The target was the ATPase component of an ABC-type antimicrobial peptide transport system.

Target sequence: MDTPPTSHPASPTTPGPVTPGPGTPSSSATTTTAPAVCARGLTRAYGRGDAQVHALRGVDVDFASGAFAAIMGPSGSGKSTLMHCLAGLDAPTSGSVRIGGTEITGLDDTALTRLRRDRVGFVFQAFNLVPTLTAEQNIVLPLELAGRAPDRAWLDEITRTLGLADRLGHRPHELSGGQQQRVAVARALLTRPDVVFGDEPTGNLDTATSAEVLGLLRRSAREMGQTVIMVTHDPVAASAADRVVLLADGRLAGELVDPTVESVTAALTALSAPAEGGVR

Starting minibinder sequence: DFEERLREFDRALKELERKLEDNDDELNEDELSDAYKEAKEALLEAFSASDDDDDIDEDDRDRYDVLVDRLMILEIKFAERKRRRRRRRRRRR

The predicted pose of the binder on its target:
Amino acid sequence: MDTPPTSHPASPTTPGPVTPGPGTPSSSATTTTAPAVCARGLTRAYGRGDAQVHALRGVDVDFASGAFAAIMGPSGSGKSTLMHCLAGLDAPTSGSVRIGGTEITGLDDTALTRLRRDRVGFVFQAFNLVPTLTAEQNIVLPLELAGRAPDRAWLDEITRTLGLADRLGHRPHELSGGQQQRVAVARALLTRPDVVFGDEPTGNLDTATSAEVLGLLRRSAREMGQTVIMVTHDPVAASAADRVVLLADGRLAGELVDPTVESVTAALTALSAPAEGGVR
Amino acid sequence: DFEERLREFDRALKELERKLEDNDDELNEDELSDAYKEAKEALLEAFSASDDDDDIDEDDRDRYDVLVDRLMILEIKFAERKRRRRRRRRRRR
């Protein structure tokens, strides 16, 4: 199932009569850059034999570079499994995943470790800050663990944009939940990853604080070109994204562009219609 | 030294993973949180040792990178476990 760009070009199977030059669109209608993350035929099954549970049943999806996308669906739809496979955290049963043009399916553990270290960022619901380190120390920690020095101009830009400039010397217990999540977002952005995954990143926050953090994720995508993929069950959170990808029963069930709380809520209701009509 | 700190970090991660894989709903959240805190402290000790050492060989660096990555993976599992427990409490039947 390898695409021609991922195979080493020893012998092209179809030498085309015309290969468009740089800056010329391909014969497909794609004048945009390649997607930051994509999956093809992605399946994931757990268990053995007749008792297998199929969490993903053939998912094809692209996530555009520099966009903020949300993955939503009913309980058991496969949204967390999808995020895990996309991030290289769980090996799919079949199919493929690419991040930044790199086929990650089939990489060994060492290669996956380096890929996640250098090219993937995470924002967790629980913030996951090291409590004995200051905000600045937490933000730079992934670079320091990787043996890299932070770009000071970039660090200054991120912390200013996220409203953390006057909090850098504070430890997590001295920060509000919203400030801690801003530190976690800054930490994820500092390595300039190909993609940031958010797993319910505002789930521990009140409504006003959630809106602020979601706005910062949106700004990171729109103003800094950062690709962000968020899993959430909350229609308000999803409405902050540029696009919502809907899952049901391990399959792509639809998509919303420029979502609103109303359109997300309606789409979720439609996916859960049998359960919505009757309580037993 | 650094190699000893790596072994301690690996041990702490294995303990955290073991507690996360225990699907007993009665597992004390404090015990799980303590294992997580210990793993993060072991990370900082390994990092401090790496910062004090002149040159760390490539094999030890690779081992360190793997352990750091594994902590991140376990943090994701930790967050997912807490969400599952909240959903079970909401369903009360």
């Amino acid at each position: 199932m390898d695409t021609p760009p991922t195979s080493h070009p020893a012998s092209p199977t179809t030498p085309g009569p015309v290969t468009p030059g740089p800056g010329t669109p391909s014969s497909s209608a794609t004048t945009t850059t390649a997607p930051a993350v994509c999956a093809r035929g992605l399946t994931r099954a757990y268990g053995r034999g007749d008792a297998q549970v199929h969490a993903l049943r053939g998912v094809d999806v692209d996530f555009a570079s520099g966009a903020f996308a949300a993955i939503m669906g009913p309980s058991g739809s496969g949204k967390s499994t999808l995020m895990h496979c996309l991030a290289g955290l769980d090996a799919p049963t079949s199919g493929s995943v690419r991040i930044g043009g790199t086929e990650i399916t089939g990489l060994d553990d060492t290669a996956l470790t380096r890929l996640r270290r250098d090219r993937v960022g995470f924002v967790f619901q629980a913030f996951n800050l090291v409590p004995t380190l200051t905000a600045e120390q937490n933000i730079v920690l992934p670079l320091e663990l990787a043996g890299r020095a932070p770009d000071r101009a970039w660090l200054d830009e991120i912390t200013r944009t996220l409203g953390l400039a006057d909090r850098l010397g504070h430890r997590p217990h001295e920060l509000s939940g919203g400030q801690q999540q801003r530190v976690a977002v800054a930490r994820a952005l500092l390595t300039r990853p190909d993609v940031v995954f958010g797993d319910e990143p505002t789930g521990n926050l009140d409504t006003a604080t959630s809106a602020e953090v979601l706005g910062l994720l949106r700004r990171s995508a729109r103003e800094m070109g950062q690709t962000v993929i968020m899993v959430t069950h909350d229609p308000v959170a999803a409405s902050a994204a540029d696009r919502v990808v809907l899952l049901a029963d391990g399959r792509l069930a639809g998509e919303l562009v420029d979502p609103t709380v109303e359109s997300v809520t309606a789409a979720l209701t439609a996916l859960s219609a049998p359960a919505e009509g009757g309580v037993r | 030294d650094f190699e000893e700190r790596l072994r301690e970090f690996d041990r702490a991660l294995k303990e955290l993973e073991r507690k996360l894989e225990d699907n007993d709903d009665e597992l004390n959240e404090d015990e799980l949180s303590d294992a997580y805190k210990e793993a993060k402290e072991a990370l900082l000790e390994a990092f401090s040792a790496s910062d004090d050492d002149d040159d760390i060989d490539e094999d030890d660096r690779d081992r360190y990178d793997v352990l750091v990555d594994r902590l991140m993976i376990l943090e994701i599992k930790f967050a997912e476990r807490k969400r599952r427990r909240r959903r079970r409490r909401r369903r009360r039947r």

Every structure and outcome described here was computed, and none was measured.

## Candidate 1: Y64Q and V66P

With Y64Q and V66P, both in helix 3, the binder ranked far worse than the starting design. Its Tyr64 had rested against target Leu145, while Val66 had only grazed target Thr113. The variant could not be placed reliably on the target. Glutamine offers less nonpolar surface than tyrosine, and proline disrupts a helix, so either could have been responsible. Neither was kept.

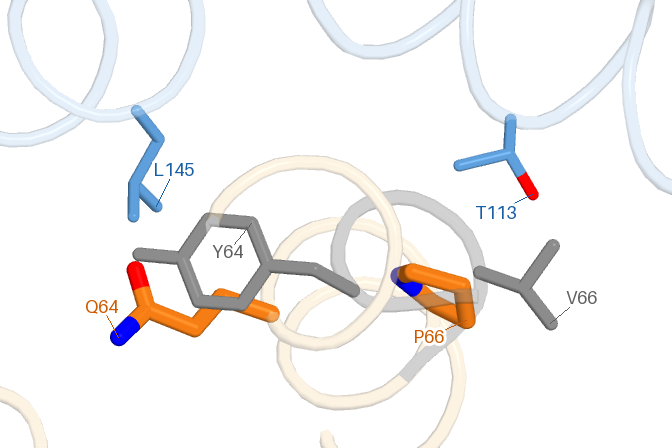
Y64Q and V66P are shown near target Thr113 and Leu145, with old side chains in gray, new ones in orange and target residues in blue. Dashes in these pictures mark polar contacts in a single prediction; the text follows the consensus of the predictions, so the two can differ.

## Candidate 2: K40I and R83K

Combining K40I in helix 2 with R83K in helix 3 left the ranking essentially unchanged. Binder Lys40 had hydrogen-bonded to the backbone of target loop residues Asn128 and Leu129 and leaned on Val130; isoleucine retained only the Val130 contact. Binder Lys83 preserved the arginine's salt bridge to target Asp199 but not its contact with Glu200. Elsewhere, binder Tyr36 and Leu44 lost contacts and Asp65 gained packing against target Arg117. The starting design remained the best so far.

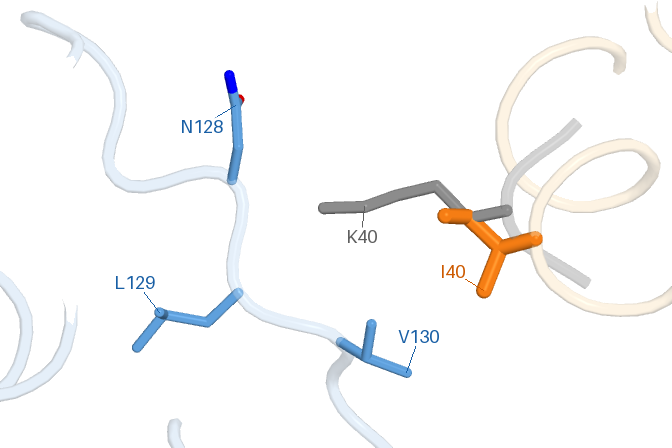
K40I is shown beside target Asn128, Leu129 and Val130.

## Candidate 3: Y36K and R86N

Y36K in helix 2 and R86N in helix 3 came out behind in the prediction and were discarded. Binder Tyr36 had formed a hydrogen bond with target Asn128, whereas Arg86 had merely brushed target Gln125 and Asn204. No dependable arrangement emerged for the new complex. Losing the better-engaged tyrosine seemed the likelier cause, although it was not tested alone.

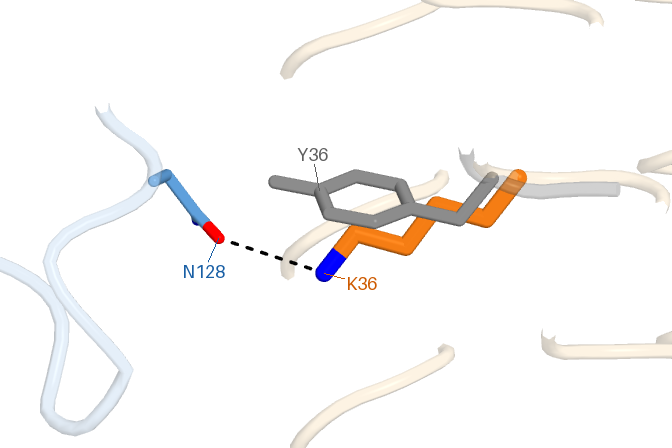
Y36K is shown with target Asn128.

## Candidate 4: L44Q and E75N

The modelled interface deteriorated sharply with L44Q in helix 2 and E75N in helix 3. Binder Leu44 had lain against the nonpolar target loop residues Val130 and Leu133, and Glu75 against target Asn128. The variant's position was too uncertain to assign contacts. A polar amide may have suited the hydrophobic patch poorly, and the shorter asparagine may have fallen short of Asn128. The starting design was retained.

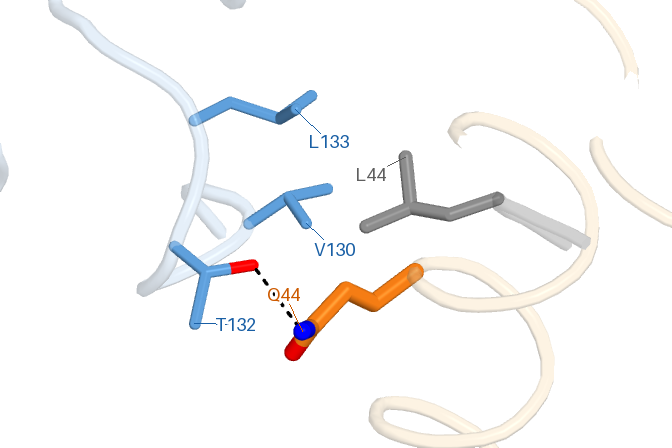
L44Q is shown near target Val130, Thr132 and Leu133.

## Candidate 5: D69E and E80K

The helix 3 pair D69E and E80K ranked far worse and was dropped. Binder Asp69 had sat against target Thr113, hydrogen-bonded to it and formed a salt bridge with Arg116. Binder Glu80 had hydrogen-bonded to target His84, close to the similarly charged Asp199. The variant had no trustworthy placement. Glutamate's extra length might have upset the geometry at position 69, or lysine might have failed to replace the bond to His84.

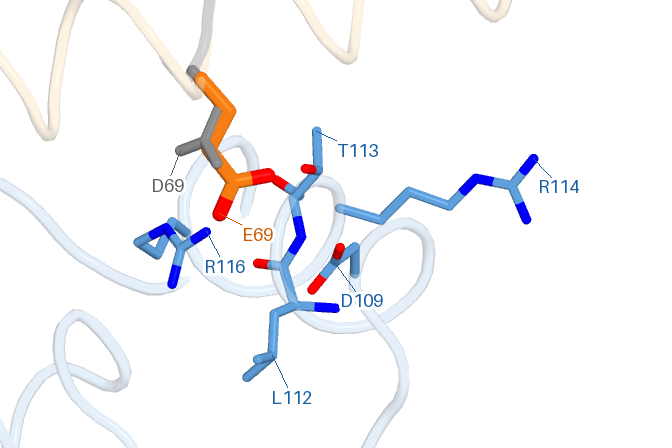
D69E is shown with the variant laid onto the earlier design's pose, near target Thr113, Arg114 and Arg116.

## Candidate 6: D51K

The single substitution D51K in helix 2 ranked better than the starting design, giving a new best design so far. Neither aspartate nor lysine made a persistent contact with the target at this position, so direct contacts did not explain the gain. Lys51 was carried forward.

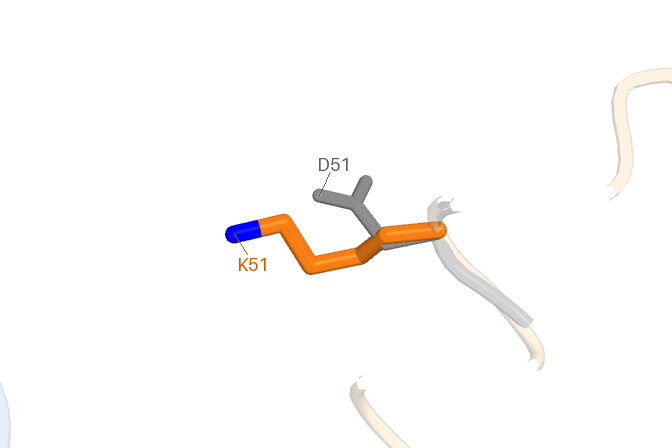
D51K is shown, with no target residue close enough to be drawn.

## Candidate 7: D65T and R87K

D65T and R87K, both in helix 3, ranked worse than the D51K design. Binder Asp65 had formed a salt bridge with target Arg117; threonine instead rested against that arginine and hydrogen-bonded to the backbone of Leu145. Binder position 87 exchanged a faint contact with target His233 for equally faint ones with Ser75 and Gly76. Packing also shifted at binder Leu43, Leu44 and Phe47. The missing charge pair was a plausible but unisolated cause, and neither substitution was kept.

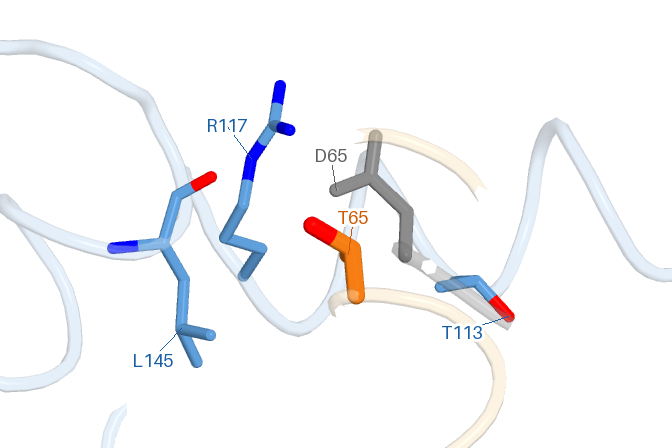
D65T is shown with target Thr113, Arg117 and Leu145.

## Candidate 8: L44R and F47V

Introducing L44R and F47V into helix 2 put the binder far behind in the prediction. In the best design so far, Leu44 met target Val130, and Phe47 spanned target Leu141, Glu144 and Leu145. Arg44 only skimmed Val130 and Thr132, the smaller Val47 reached Leu141 alone, and binder Leu43 lost its contact with Leu145. The pair, which was rejected, probably removed too much nonpolar packing.

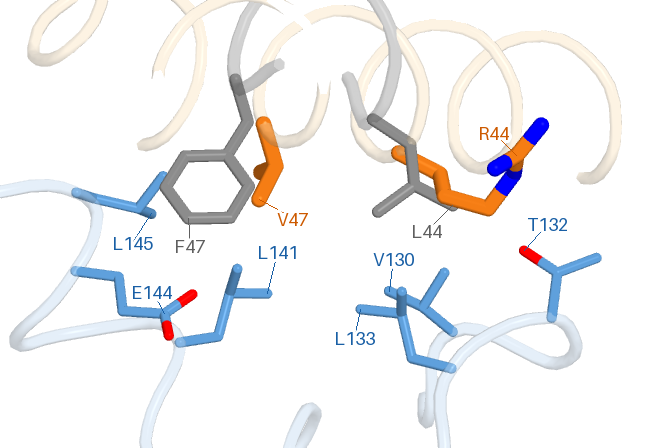
L44R and F47V are shown with target Val130, Thr132, Leu133, Leu141, Glu144 and Leu145.

## Candidate 9: E80L

On its own, E80L in helix 3 ranked far worse and was not retained. Leucine removed the binder's negative charge near target Asp199, but it could not hydrogen-bond to target His84 and hardly reached either residue. Binder Phe47, Met72 and Ile73 also lost some packing, although Lys40 gained some. Together with the E80K candidate, this suggested that glutamate's bond to His84 was worth more than any repulsion cost.

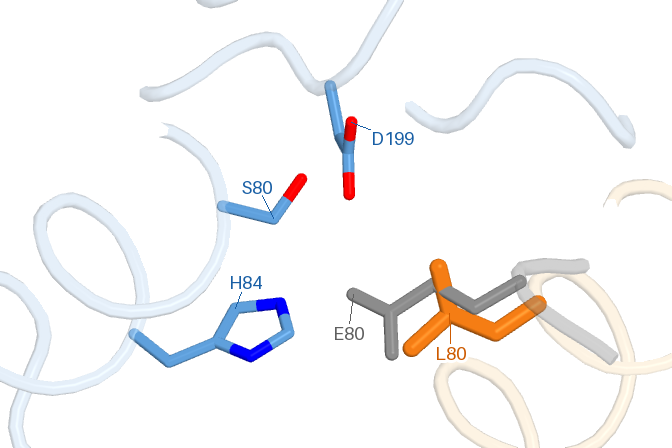
E80L is shown near target Ser80, His84 and Asp199.

## Candidate 10: V68M and D69W

With V68M and D69W in helix 3, the modelled interface deteriorated greatly, and both were set aside. Binder Val68 had made only light contact with target Leu145, while Asp69 had engaged target Thr113 and Arg116. The prediction did not settle on a position for the variant. As with D69E, a larger residue may have disrupted a site suited to a short carboxylate, but each of those changes had a companion substitution.

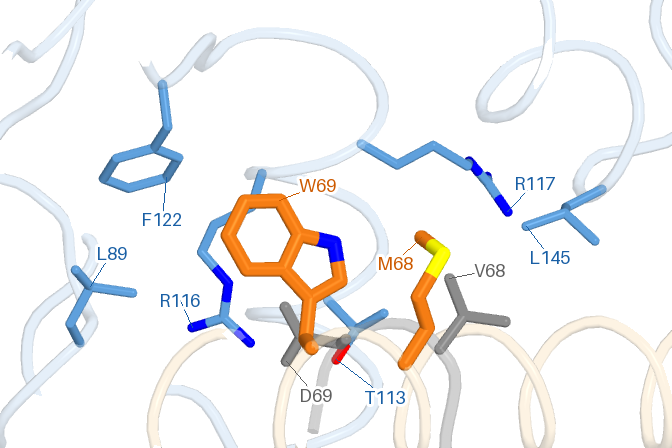
V68M and D69W are shown with target residues including Thr113, Arg116, Phe122 and Leu145.

## Candidate 11: L43R

L43R in helix 2 came out far behind the best design so far. Binder Leu43 had nestled against target Leu145, whereas arginine made only a glancing contact with Leu141. Binder Ile76 also lost its packing against target Phe122. A long, charged side chain appeared ill-suited to these helical leucines, and Leu43 was retained.

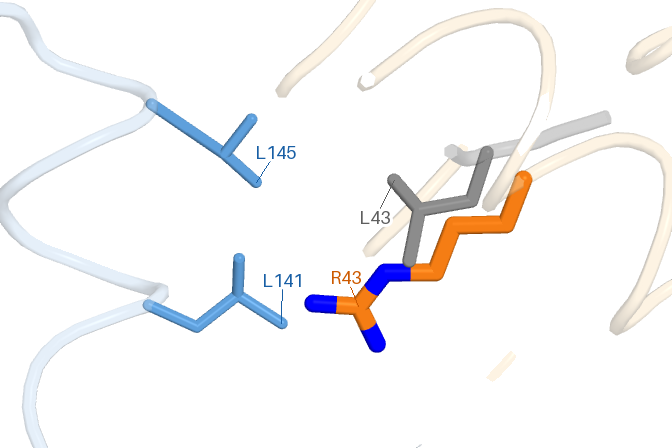
L43R is shown beside target Leu141 and Leu145.

## Candidate 12: K40Q and D62V

The modelled interface improved with K40Q in helix 2 and D62V in helix 3. In the D51K design, Lys40 had hydrogen-bonded to the backbone of target Asn128; glutamine bonded to the Leu129 backbone instead and lay against Val130. Binder Val62 gave up aspartate's salt bridge to target Arg114, only brushing that residue and Thr110. Glutamine may have helped by combining packing with a hydrogen bond, which isoleucine could not do, but its effect was not separated from that of Val62. Both joined Lys51 in the best design so far.

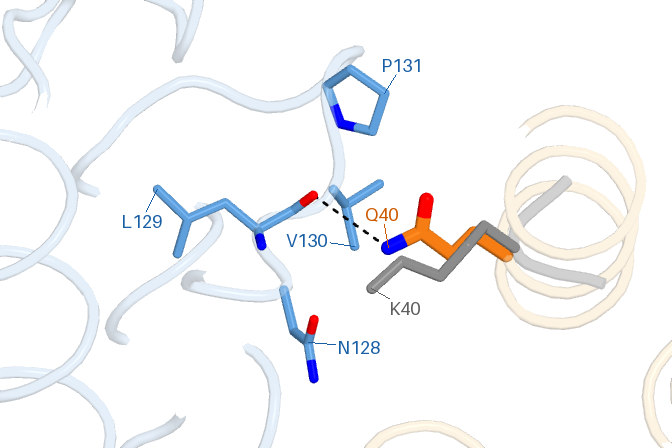
K40Q is shown with target Asn128, Leu129, Val130 and Pro131.

## Candidate 13: V66K and M72R

V66K and M72R in helix 3 came out ahead in the prediction, and both were carried forward. Where binder Val66 had scarcely reached target Thr113, lysine lay along Asp109, Thr110 and Thr113, forming a salt bridge with Asp109 and a hydrogen bond with Thr110. Binder Met72 had rested on target Arg116 and Phe122; arginine kept the Phe122 contact and hydrogen-bonded to the backbone of Arg116 and Val120. Each new side chain offered an aliphatic stem for packing and a charged tip for polar bonds, so either or both could have produced the gain.

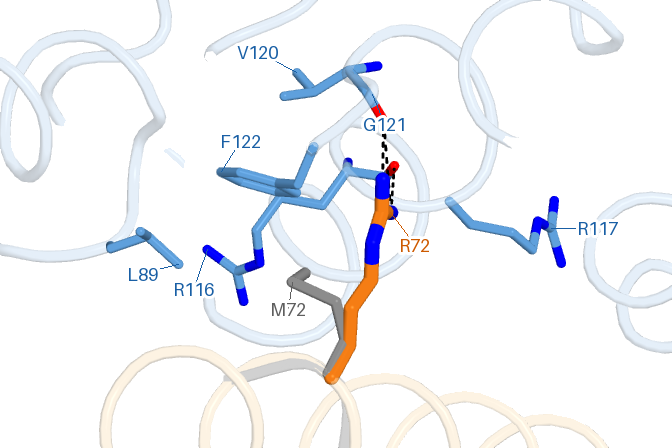
M72R is shown with target residues including Arg116, Val120 and Phe122.

## Candidate 14: R86E

R86E in helix 3 ranked about level with candidate 13, the best design so far, and was not adopted. Binder Arg86 had hydrogen-bonded to target Asn204, while glutamate made no lasting contact. That bond therefore seemed dispensable, consistent with Tyr36 having been the more important loss in candidate 3.

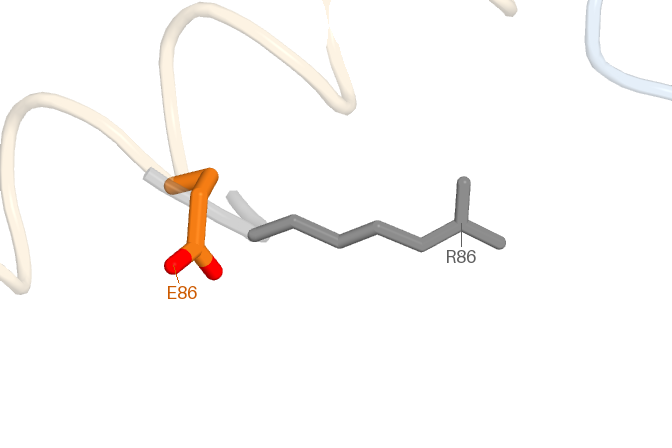
R86E is shown with the old binder laid onto the new pose and no target residue near enough to be drawn.

## Candidate 15: E29I and R87E

E29I in helix 2 and R87E in helix 3 made no appreciable difference to the ranking. Neither binder position engaged the target consistently before or after, which probably explained the tolerance to altered charge. The best design so far stood.

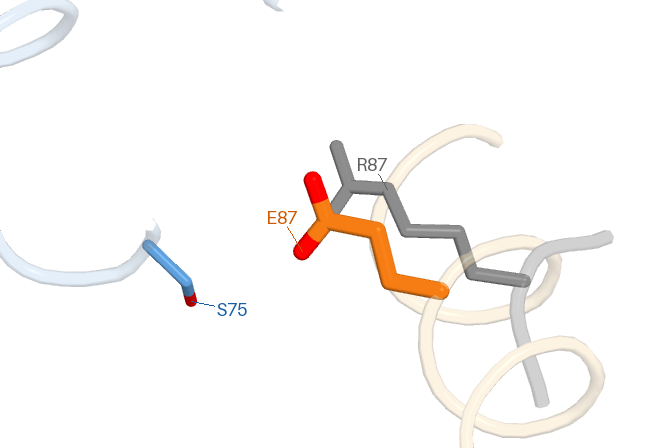
R87E is shown with target Ser75.

## Candidate 16: L16F and R83V

The candidate bearing L16F in helix 1 and R83V in helix 3 came out roughly even and was not kept. Binder position 16 had no sustained target contact with either residue. Binder Val83 lost arginine's salt bridge to target Asp199 and its contact with Glu200, resting on Gln125 instead. The salt bridge thus appeared nonessential, although the new packing or Phe16 could have compensated.

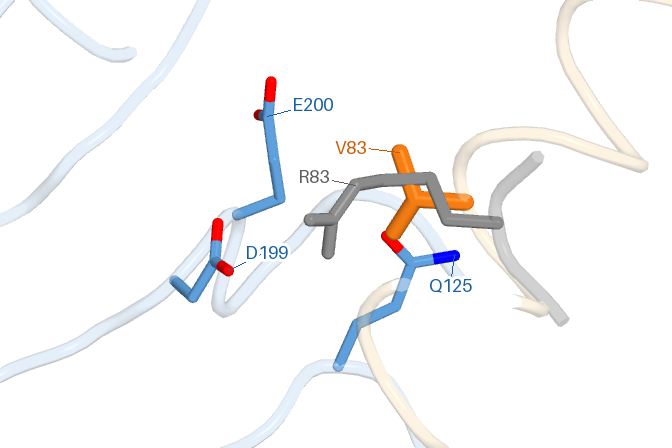
R83V is shown near target Gln125, Asp199 and Glu200.

## Candidate 17: N23A and D57S

The ranking held steady with N23A and D57S. Both lay in binder loops, where neither the old nor the new side chains maintained contact with the target. Neither substitution was carried forward.

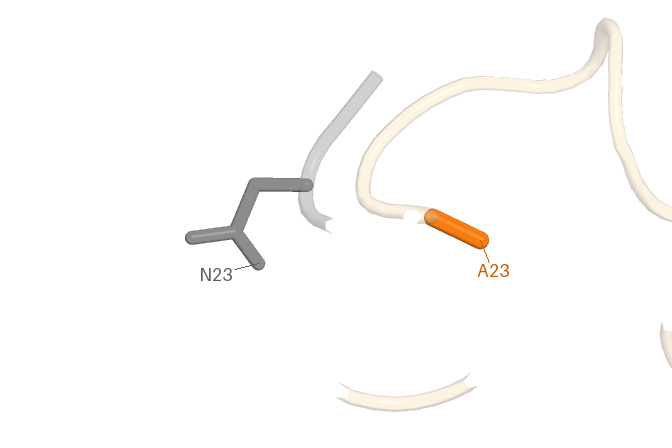
N23A is shown, with no target residue within drawing distance.

## Final design

Candidate 13 was the best design overall. It carried K40Q, D51K, D62V, V66K and M72R, ranked far better than the starting design and had a confidently predicted interface.

Final minibinder sequence: DFEERLREFDRALKELERKLEDNDDELNEDELSDAYKEAQEALLEAFSASKDDDDIDEDDRVRYDKLVDRLRILEIKFAERKRRRRRRRRRRR

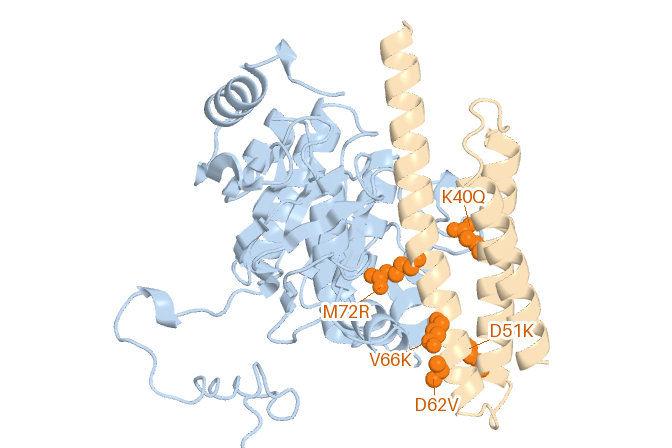
The whole final complex is shown with the target in pale blue, the binder in pale orange and side chains that differ from the start as orange spheres.

## What the predictions favored

On binder helix 2, the predictions favored substantial nonpolar side chains at positions 43, 44 and 47, facing the target surface formed by Val130, Leu133, Leu141 and Leu145. The evidence was clearest for Leu43, which was substituted alone. Binder Tyr64 and Val68 added packing around target Leu145, while Tyr36, Gln40 and Glu75 met the target loop from Asn128 to Val130. Gln40 retained its packing in the final model, though its backbone hydrogen bond was no longer evident.

On helix 3, they favored polar groups matched to particular partners: a glutamate at position 80 for target His84 and, on the evidence of paired substitutions, aspartates at 65 and 69 for target Arg117 and Arg116, respectively. Long basic residues at 66 and 72 were favored together, reaching target Asp109 and the backbone of Arg116 and Val120. Binder Ile73 and Ile76, which were never varied, covered the nonpolar patch of target Leu89, Phe122 and Phe124. Lys51 helped without an evident contact, whereas positions 83, 86 and 87 tolerated change.

The predictions argued against placing charged, polar or smaller residues in the helix 2 hydrophobic cluster and against removing Glu80 to relieve its apparent repulsion. Less directly, they also disfavored enlarging Asp69, neutralizing Asp65, replacing the interface tyrosines and putting proline within helix 3.